Editing a minibinder against a Dietzia glutaredoxin domain

The starting design is a 73-residue helical minibinder that lies against a glutaredoxin domain-containing protein from Dietzia. Nothing here has been assayed: the structures and all changes in binding are computed predictions.

Target sequence: MRIIMATTATCSVCPHVMKQLDKRGITYEAIDVTVDEAMRDLMVNQLGRLQAPAFVLLDGDDIATATVLDHCGSYDKSRLLDWQSQLAQTAA

Starting binder sequence: SSAELNFLAKEEREIKAYRKKINGPQELFDFDFEEMERSLGSSEEDKKFLIEVLEAYIKQNGAEYYKYKYKNQ

The binder meets the target with a loop, its second helix and its third helix. In the loop, F29 sits among target T8, V33, R40, V44 and L50, while the backbones of F29 and D30 hydrogen-bond to those of target L50 and A52. Along helix 2, binder E35 forms a salt bridge with target R49, and M36, S39 and the following L40 cover the target stretch from S74 to K77. Helix 3 lays F49, E52, V53, A56 and Q60 along the target surface from T10 to Q20. Near its beginning, binder E45 pairs with target K23 and R24, and D46 with target K77.

Each variant is made from the best design so far, called the template, and compared with it. Edits always refer to binder residues.

The first variant combines Q26→K, F29→Y, L40→R and A56→L, and is predicted to perform far worse than the template. It has no reliable pose, so only the old contacts can guide interpretation. Q26 only grazes target L50, but F29 occupies a largely nonpolar site, L40 rests on target Y75 and K77, and A56 lies close against target S12 and H16. An added hydroxyl, a positive charge beside K77 or extra bulk beside S12 could each be costly.

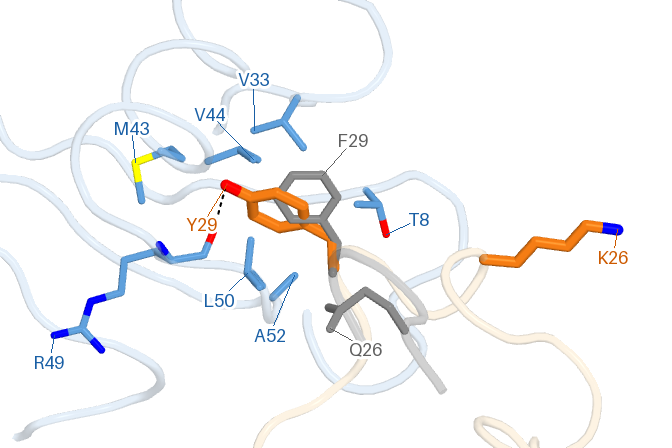
Binder edits F29→Y and Q26→K near target T8, V33, V44 and L50, with old side chains in gray, new ones in orange and target residues in blue. Only one of the repeated predictions is pictured each time, with dashes for its possible hydrogen bonds; the text goes by what most predictions agree on, which may be fewer bonds.

With E27→D, D30→R, S39→A and L40→Y, the binder is expected to hold the target much more loosely, and its placement is again uncertain. In the template, E27 hardly reaches target L50, D30 bonds to target A52 through its backbone, and S39 touches target D76. Reversing a charge in the loop may disturb its shape, and tyrosine may fit poorly where L40 meets target Y75 and K77. The edits cannot be judged separately.

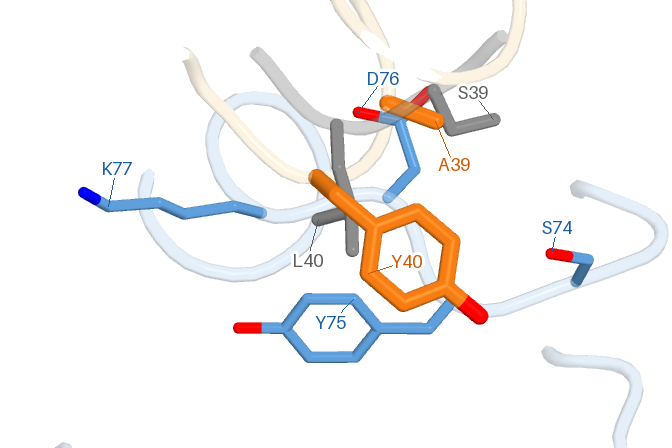
Binder edits S39→A and L40→Y beside target S74, Y75, D76 and K77.

Predicted binding by the variant carrying F29→K, F31→Y, D32→L and V53→A trails the template by a wide margin. No dependable complex emerges. Lysine replaces the loop's most extensively packed ring with a flexible, charged chain. F31 and V53 both cover target V13, and their replacements make that cover more polar and smaller, while D32 gives up its charge beside target Q51 and S74. Loss of nonpolar packing is a plausible cause.

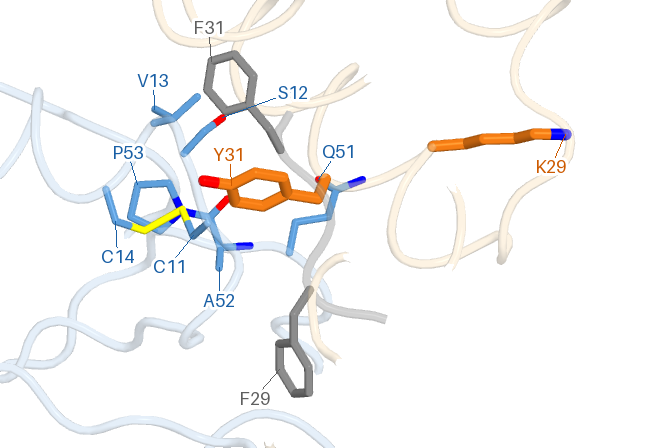
Binder edits F29→K and F31→Y, with the variant laid onto the template's pose, near target V13, Q51, A52 and P53.

The modelled effect of D32→H, L40→R, E45→R and E52→R is strongly detrimental, and the pose is unresolved. This set removes acids and adds arginines opposite a surface with many basic groups. Position 45 faces target K23 and R24, position 40 adjoins target K77, and E52 normally hydrogen-bonds to target H16. Charge repulsion is a reasonable inference for the set as a whole.

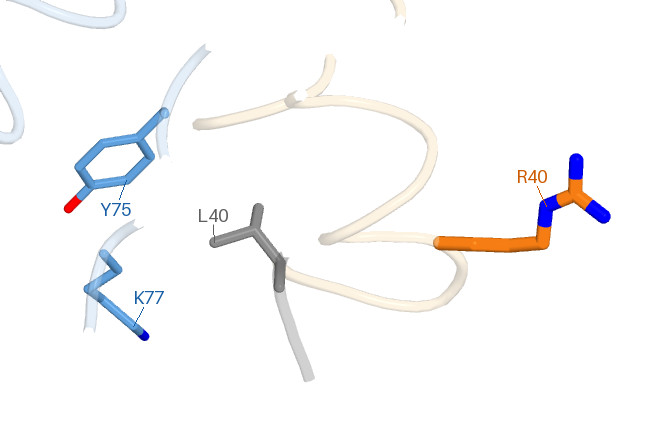
Binder edit L40→R, with the variant laid onto the template's pose, beside target Y75 and K77.

The L40→F variant is predicted to perform worse than the template. Phenylalanine touches target Y75 and K77 just as leucine does. Nearby, binder S39 gains a hydrogen bond to the Y75 backbone, while farther away A56 loses its packing against target H16. The larger, flatter side chain may shift the binder's seating without reaching any new partner.

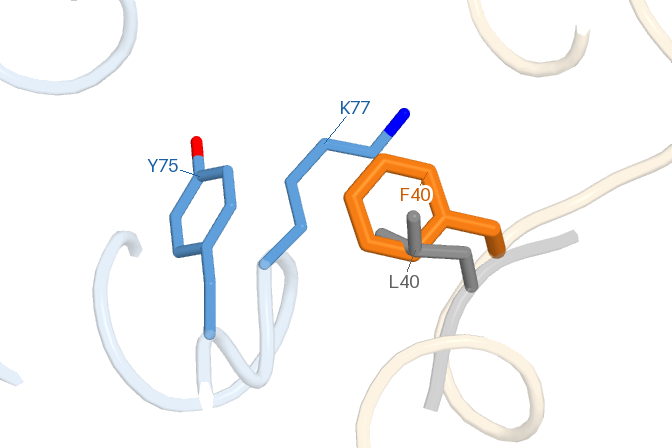
Binder edit L40→F beside target Y75 and K77.

After E27→F, the binder is expected to grip the target more tightly. The contacts do not explain this. The glutamate only brushes target L50, and the phenylalanine makes no persistent contact at all. Binder F29 even loses its contact with target R40, and A56 its contacts with target S12. An effect on the loop's own conformation is possible but unproven. E27→F is carried forward in the new template.

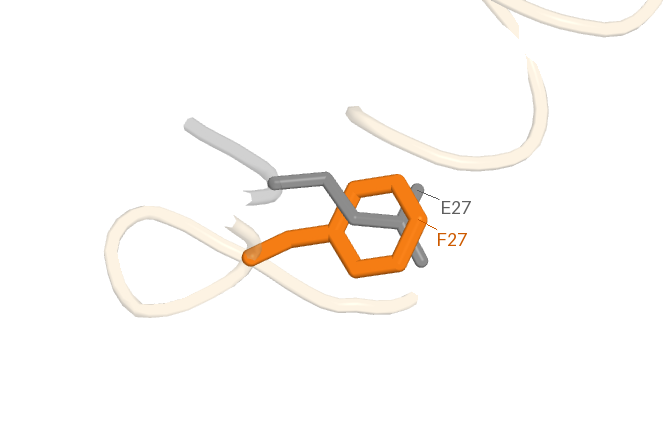
Binder edit E27→F, with no target residue near enough to draw.

Computed binding by the variant with L28→F, D30→E, L40→M and F49→L falls below that of the template. Position 28 still touches target L50, and the backbone at position 30 now bonds to L50 as well as A52. However, methionine at 40 keeps target Y75 but loses K77, and leucine at 49 keeps target Q20 and Y75 but no longer reaches H16 or V17. Binder E52 and A56 also stop packing against H16. Thinner coverage of this target helix may outweigh the gains, which include a hydrogen bond from binder E35 to target Q51.

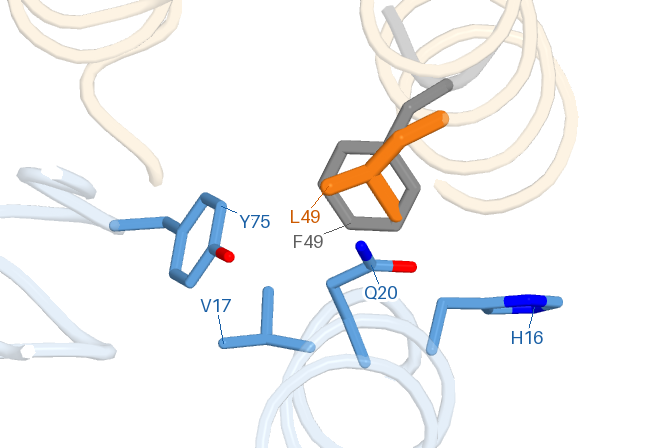
Binder edit F49→L among target H16, V17, Q20 and Y75.

Together, D30→L, E45→V, E52→D and Y57→H have a strongly unfavorable predicted effect. Leucine at 30 preserves the backbone bond to target A52, and position 57 remains at the fringe of target S12 and V13. Valine at 45, though, cannot form the salt bridges to target K23 and R24. Aspartate at 52, one carbon shorter than glutamate, loses the hydrogen bond to target H16, and binder Q60 loses one to target S12. These polar losses along helix 3 are likely contributors, although none is tested alone.

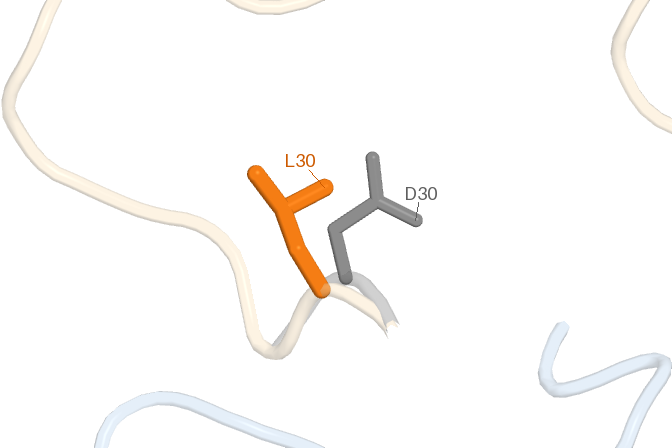
Binder edit D30→L, with no target residue close enough to be shown.

The S39→K variant performs on par with the template in the prediction. Lysine keeps the contact with target D76 and adds a salt bridge to it, but also comes close to the positive charge of target R79. Attraction and repulsion may roughly cancel, a reminder that a new ion pair must be judged with its neighbors. The template is unchanged.

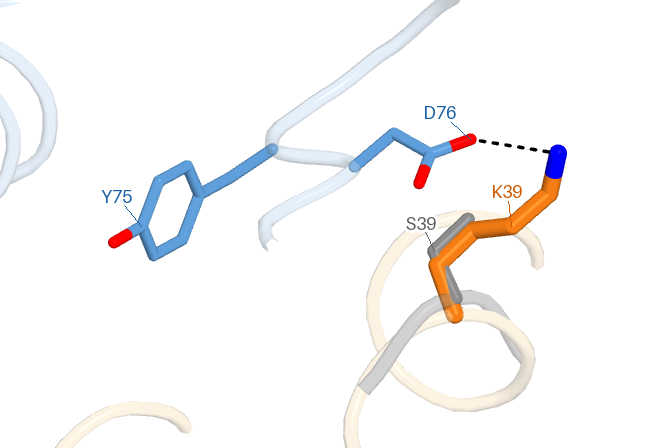
Binder edit S39→K beside target Y75 and D76.

With F29→Y alone, the binder is predicted to hold the target more loosely. The template's phenylalanine packs against target T8, V33, V44, L50 and Q51. Tyrosine retains T8, V33 and the backbone bond to L50, but loses the rest of that packing. The residues differ only by a hydroxyl, which suggests that the site accommodates the added polar group poorly and the ring shifts as a result.

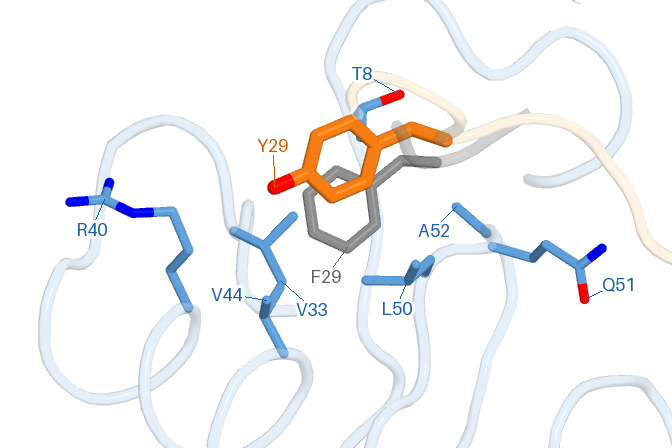
Binder edit F29→Y among target T8, V33, R40, V44, L50, Q51 and A52.

Modelled binding by the E11→H variant lags far behind the template. Neither side chain at this helix 1 position makes a lasting contact with the target. Binder F29 loses its contact with target Q51 and A56 regains a backbone hydrogen bond to target S12, changes too modest to explain the result. E11 may matter to the binder's own fold or charge balance.

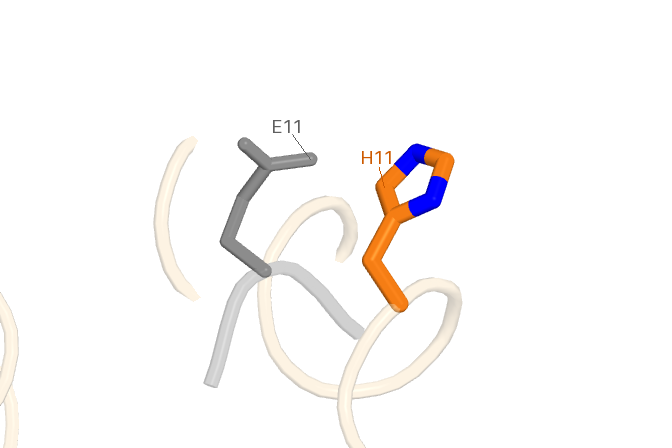
Binder edit E11→H, with the old binder laid onto the new pose and no target residue within drawing range.

The computed effect of K71→L is neutral. This position, at the end of helix 3, has no stable contact with the target before or after the edit. Contacts appear elsewhere, including binder F29 with target R40 and binder E35 with target Q51, without a clear benefit. The edit is not kept.

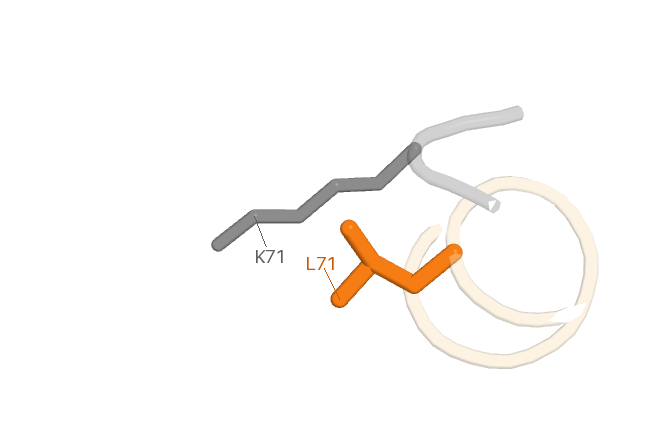
Binder edit K71→L, with no target residue near enough to draw.

The variant combining E12→Y, I22→V, S39→K and K48→E is predicted to outperform the template. Only K39 steadily touches the target, again pairing with D76 and lying near R79. Binder E35 trades its hydrogen bond to the target G73 backbone for packing against S74. Because S39→K is neutral alone, the gain probably involves the helix 1 edits at 12 and 22 or the helix 3 edit at 48, perhaps through the fold or the distribution of charge. The contacts do not settle which. All four edits pass into the new template.

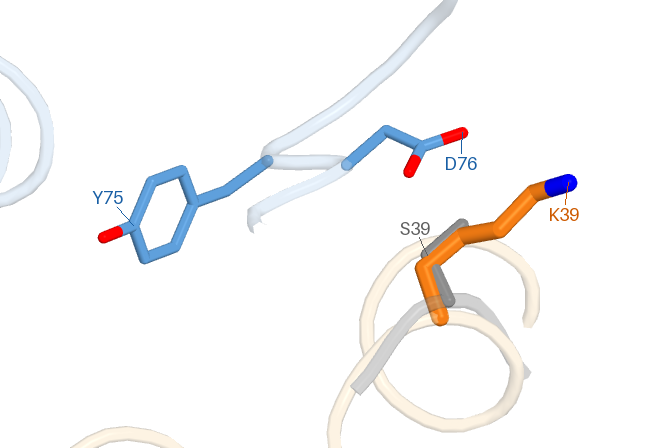
Binder edit S39→K next to target Y75 and D76.

With D30→G, M36→V, F49→V and A56→T, the binder is expected to hold the target far more weakly, and no trustworthy pose is found. M36 normally covers target S74 and Y75, and F49 spans target H16, V17, Q20 and Y75. Valine probably lacks the reach for either role. Glycine may also loosen the loop that bonds to target A52, while threonine may crowd target S12 and H16.

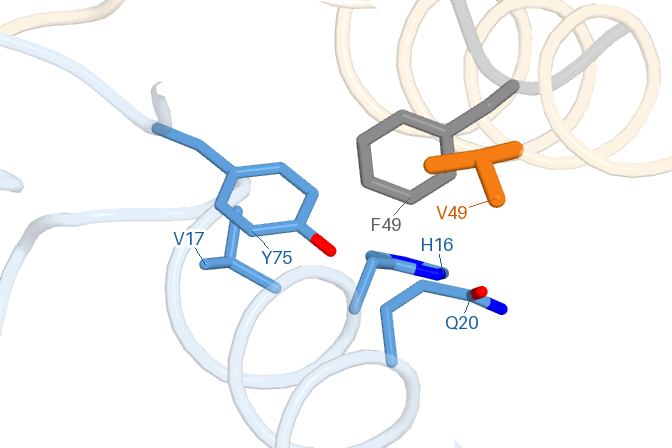
Binder edit F49→V near target H16, V17, Q20 and Y75.

Predicted binding by the variant with D32→Q, E35→M, D46→S and E52→Y falls far short of the template, and its position on the target is uncertain. Every edit removes an interface acid. D32 lies against target Q51, E35 pairs with target R49, D46 pairs with target K77, and E52 hydrogen-bonds to target H16. Neutral replacements cannot form those salt bridges, so the result is consistent with a need for negative charge on this face.

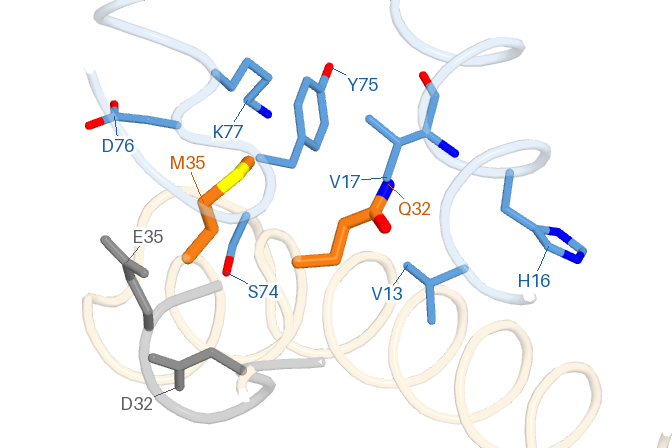
Binder edits D32→Q and E35→M, with the variant laid onto the template's pose and target residues including H16, S74, Y75 and K77 drawn.

The modelled effect of K67→A is neutral. Neither lysine nor alanine at this late position in helix 3 engages the target consistently, so shortening the side chain removes no interface contact. The template stays as it is.

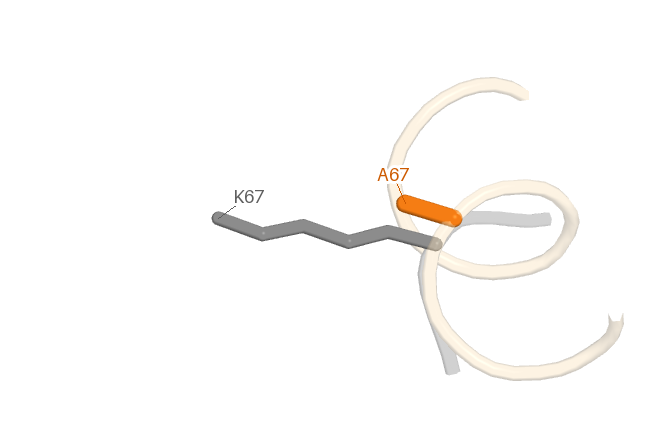
Binder edit K67→A, with no target residue close enough to be shown.

The best design overall therefore carries E12→Y, I22→V, E27→F, S39→K and K48→E. It is predicted to bind better than the starting design, with a confidently modelled interface that remains largely the original one.

Final binder sequence: SSAELNFLAKEYREIKAYRKKVNGPQFLFDFDFEEMERKLGSSEEDKEFLIEVLEAYIKQNGAEYYKYKYKNQ

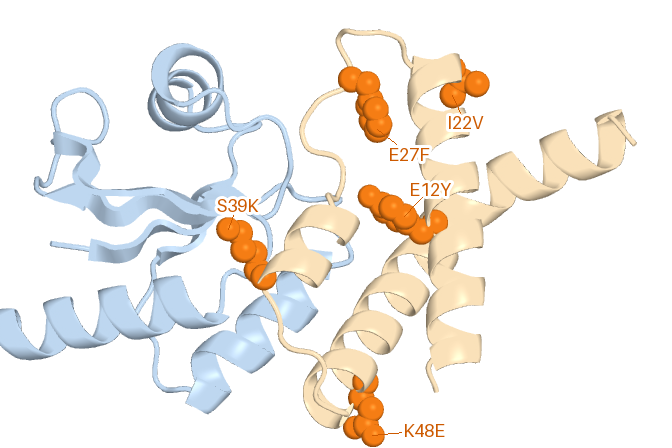
The whole final complex, with the target in pale blue, the binder in pale orange and side chains that differ from the start as orange spheres.

For this target, the predictions favor a binder loop that pairs its backbone with target L50 and A52 and places phenylalanine at position 29 among target T8, V33, V44 and L50. They also favor leucine over phenylalanine at 40, against target Y75 and K77. Evidence from combined edits, which is less specific, supports a broad aromatic ring at 49 across target H16, V17, Q20 and Y75, methionine at 36, nonpolar cover for target V13 from positions 31 and 53, and a small residue at 56. The polar contacts appear best served by acids at 35, 45 and 46, facing target R49, K23, R24 and K77, with glutamate at 52 reaching target H16 and glutamine at 60 reaching target T10 and S12.

The predictions argue against adding a hydroxyl at 29, shrinking the main nonpolar side chains, or neutralizing or reversing the interface acids. Position 39 accepts serine or lysine, and positions 67 and 71 tolerate the edits tried. Other positions without steady target contact still deserve care: the modelled results favor phenylalanine at 27 and strongly disfavor histidine in place of glutamate at 11.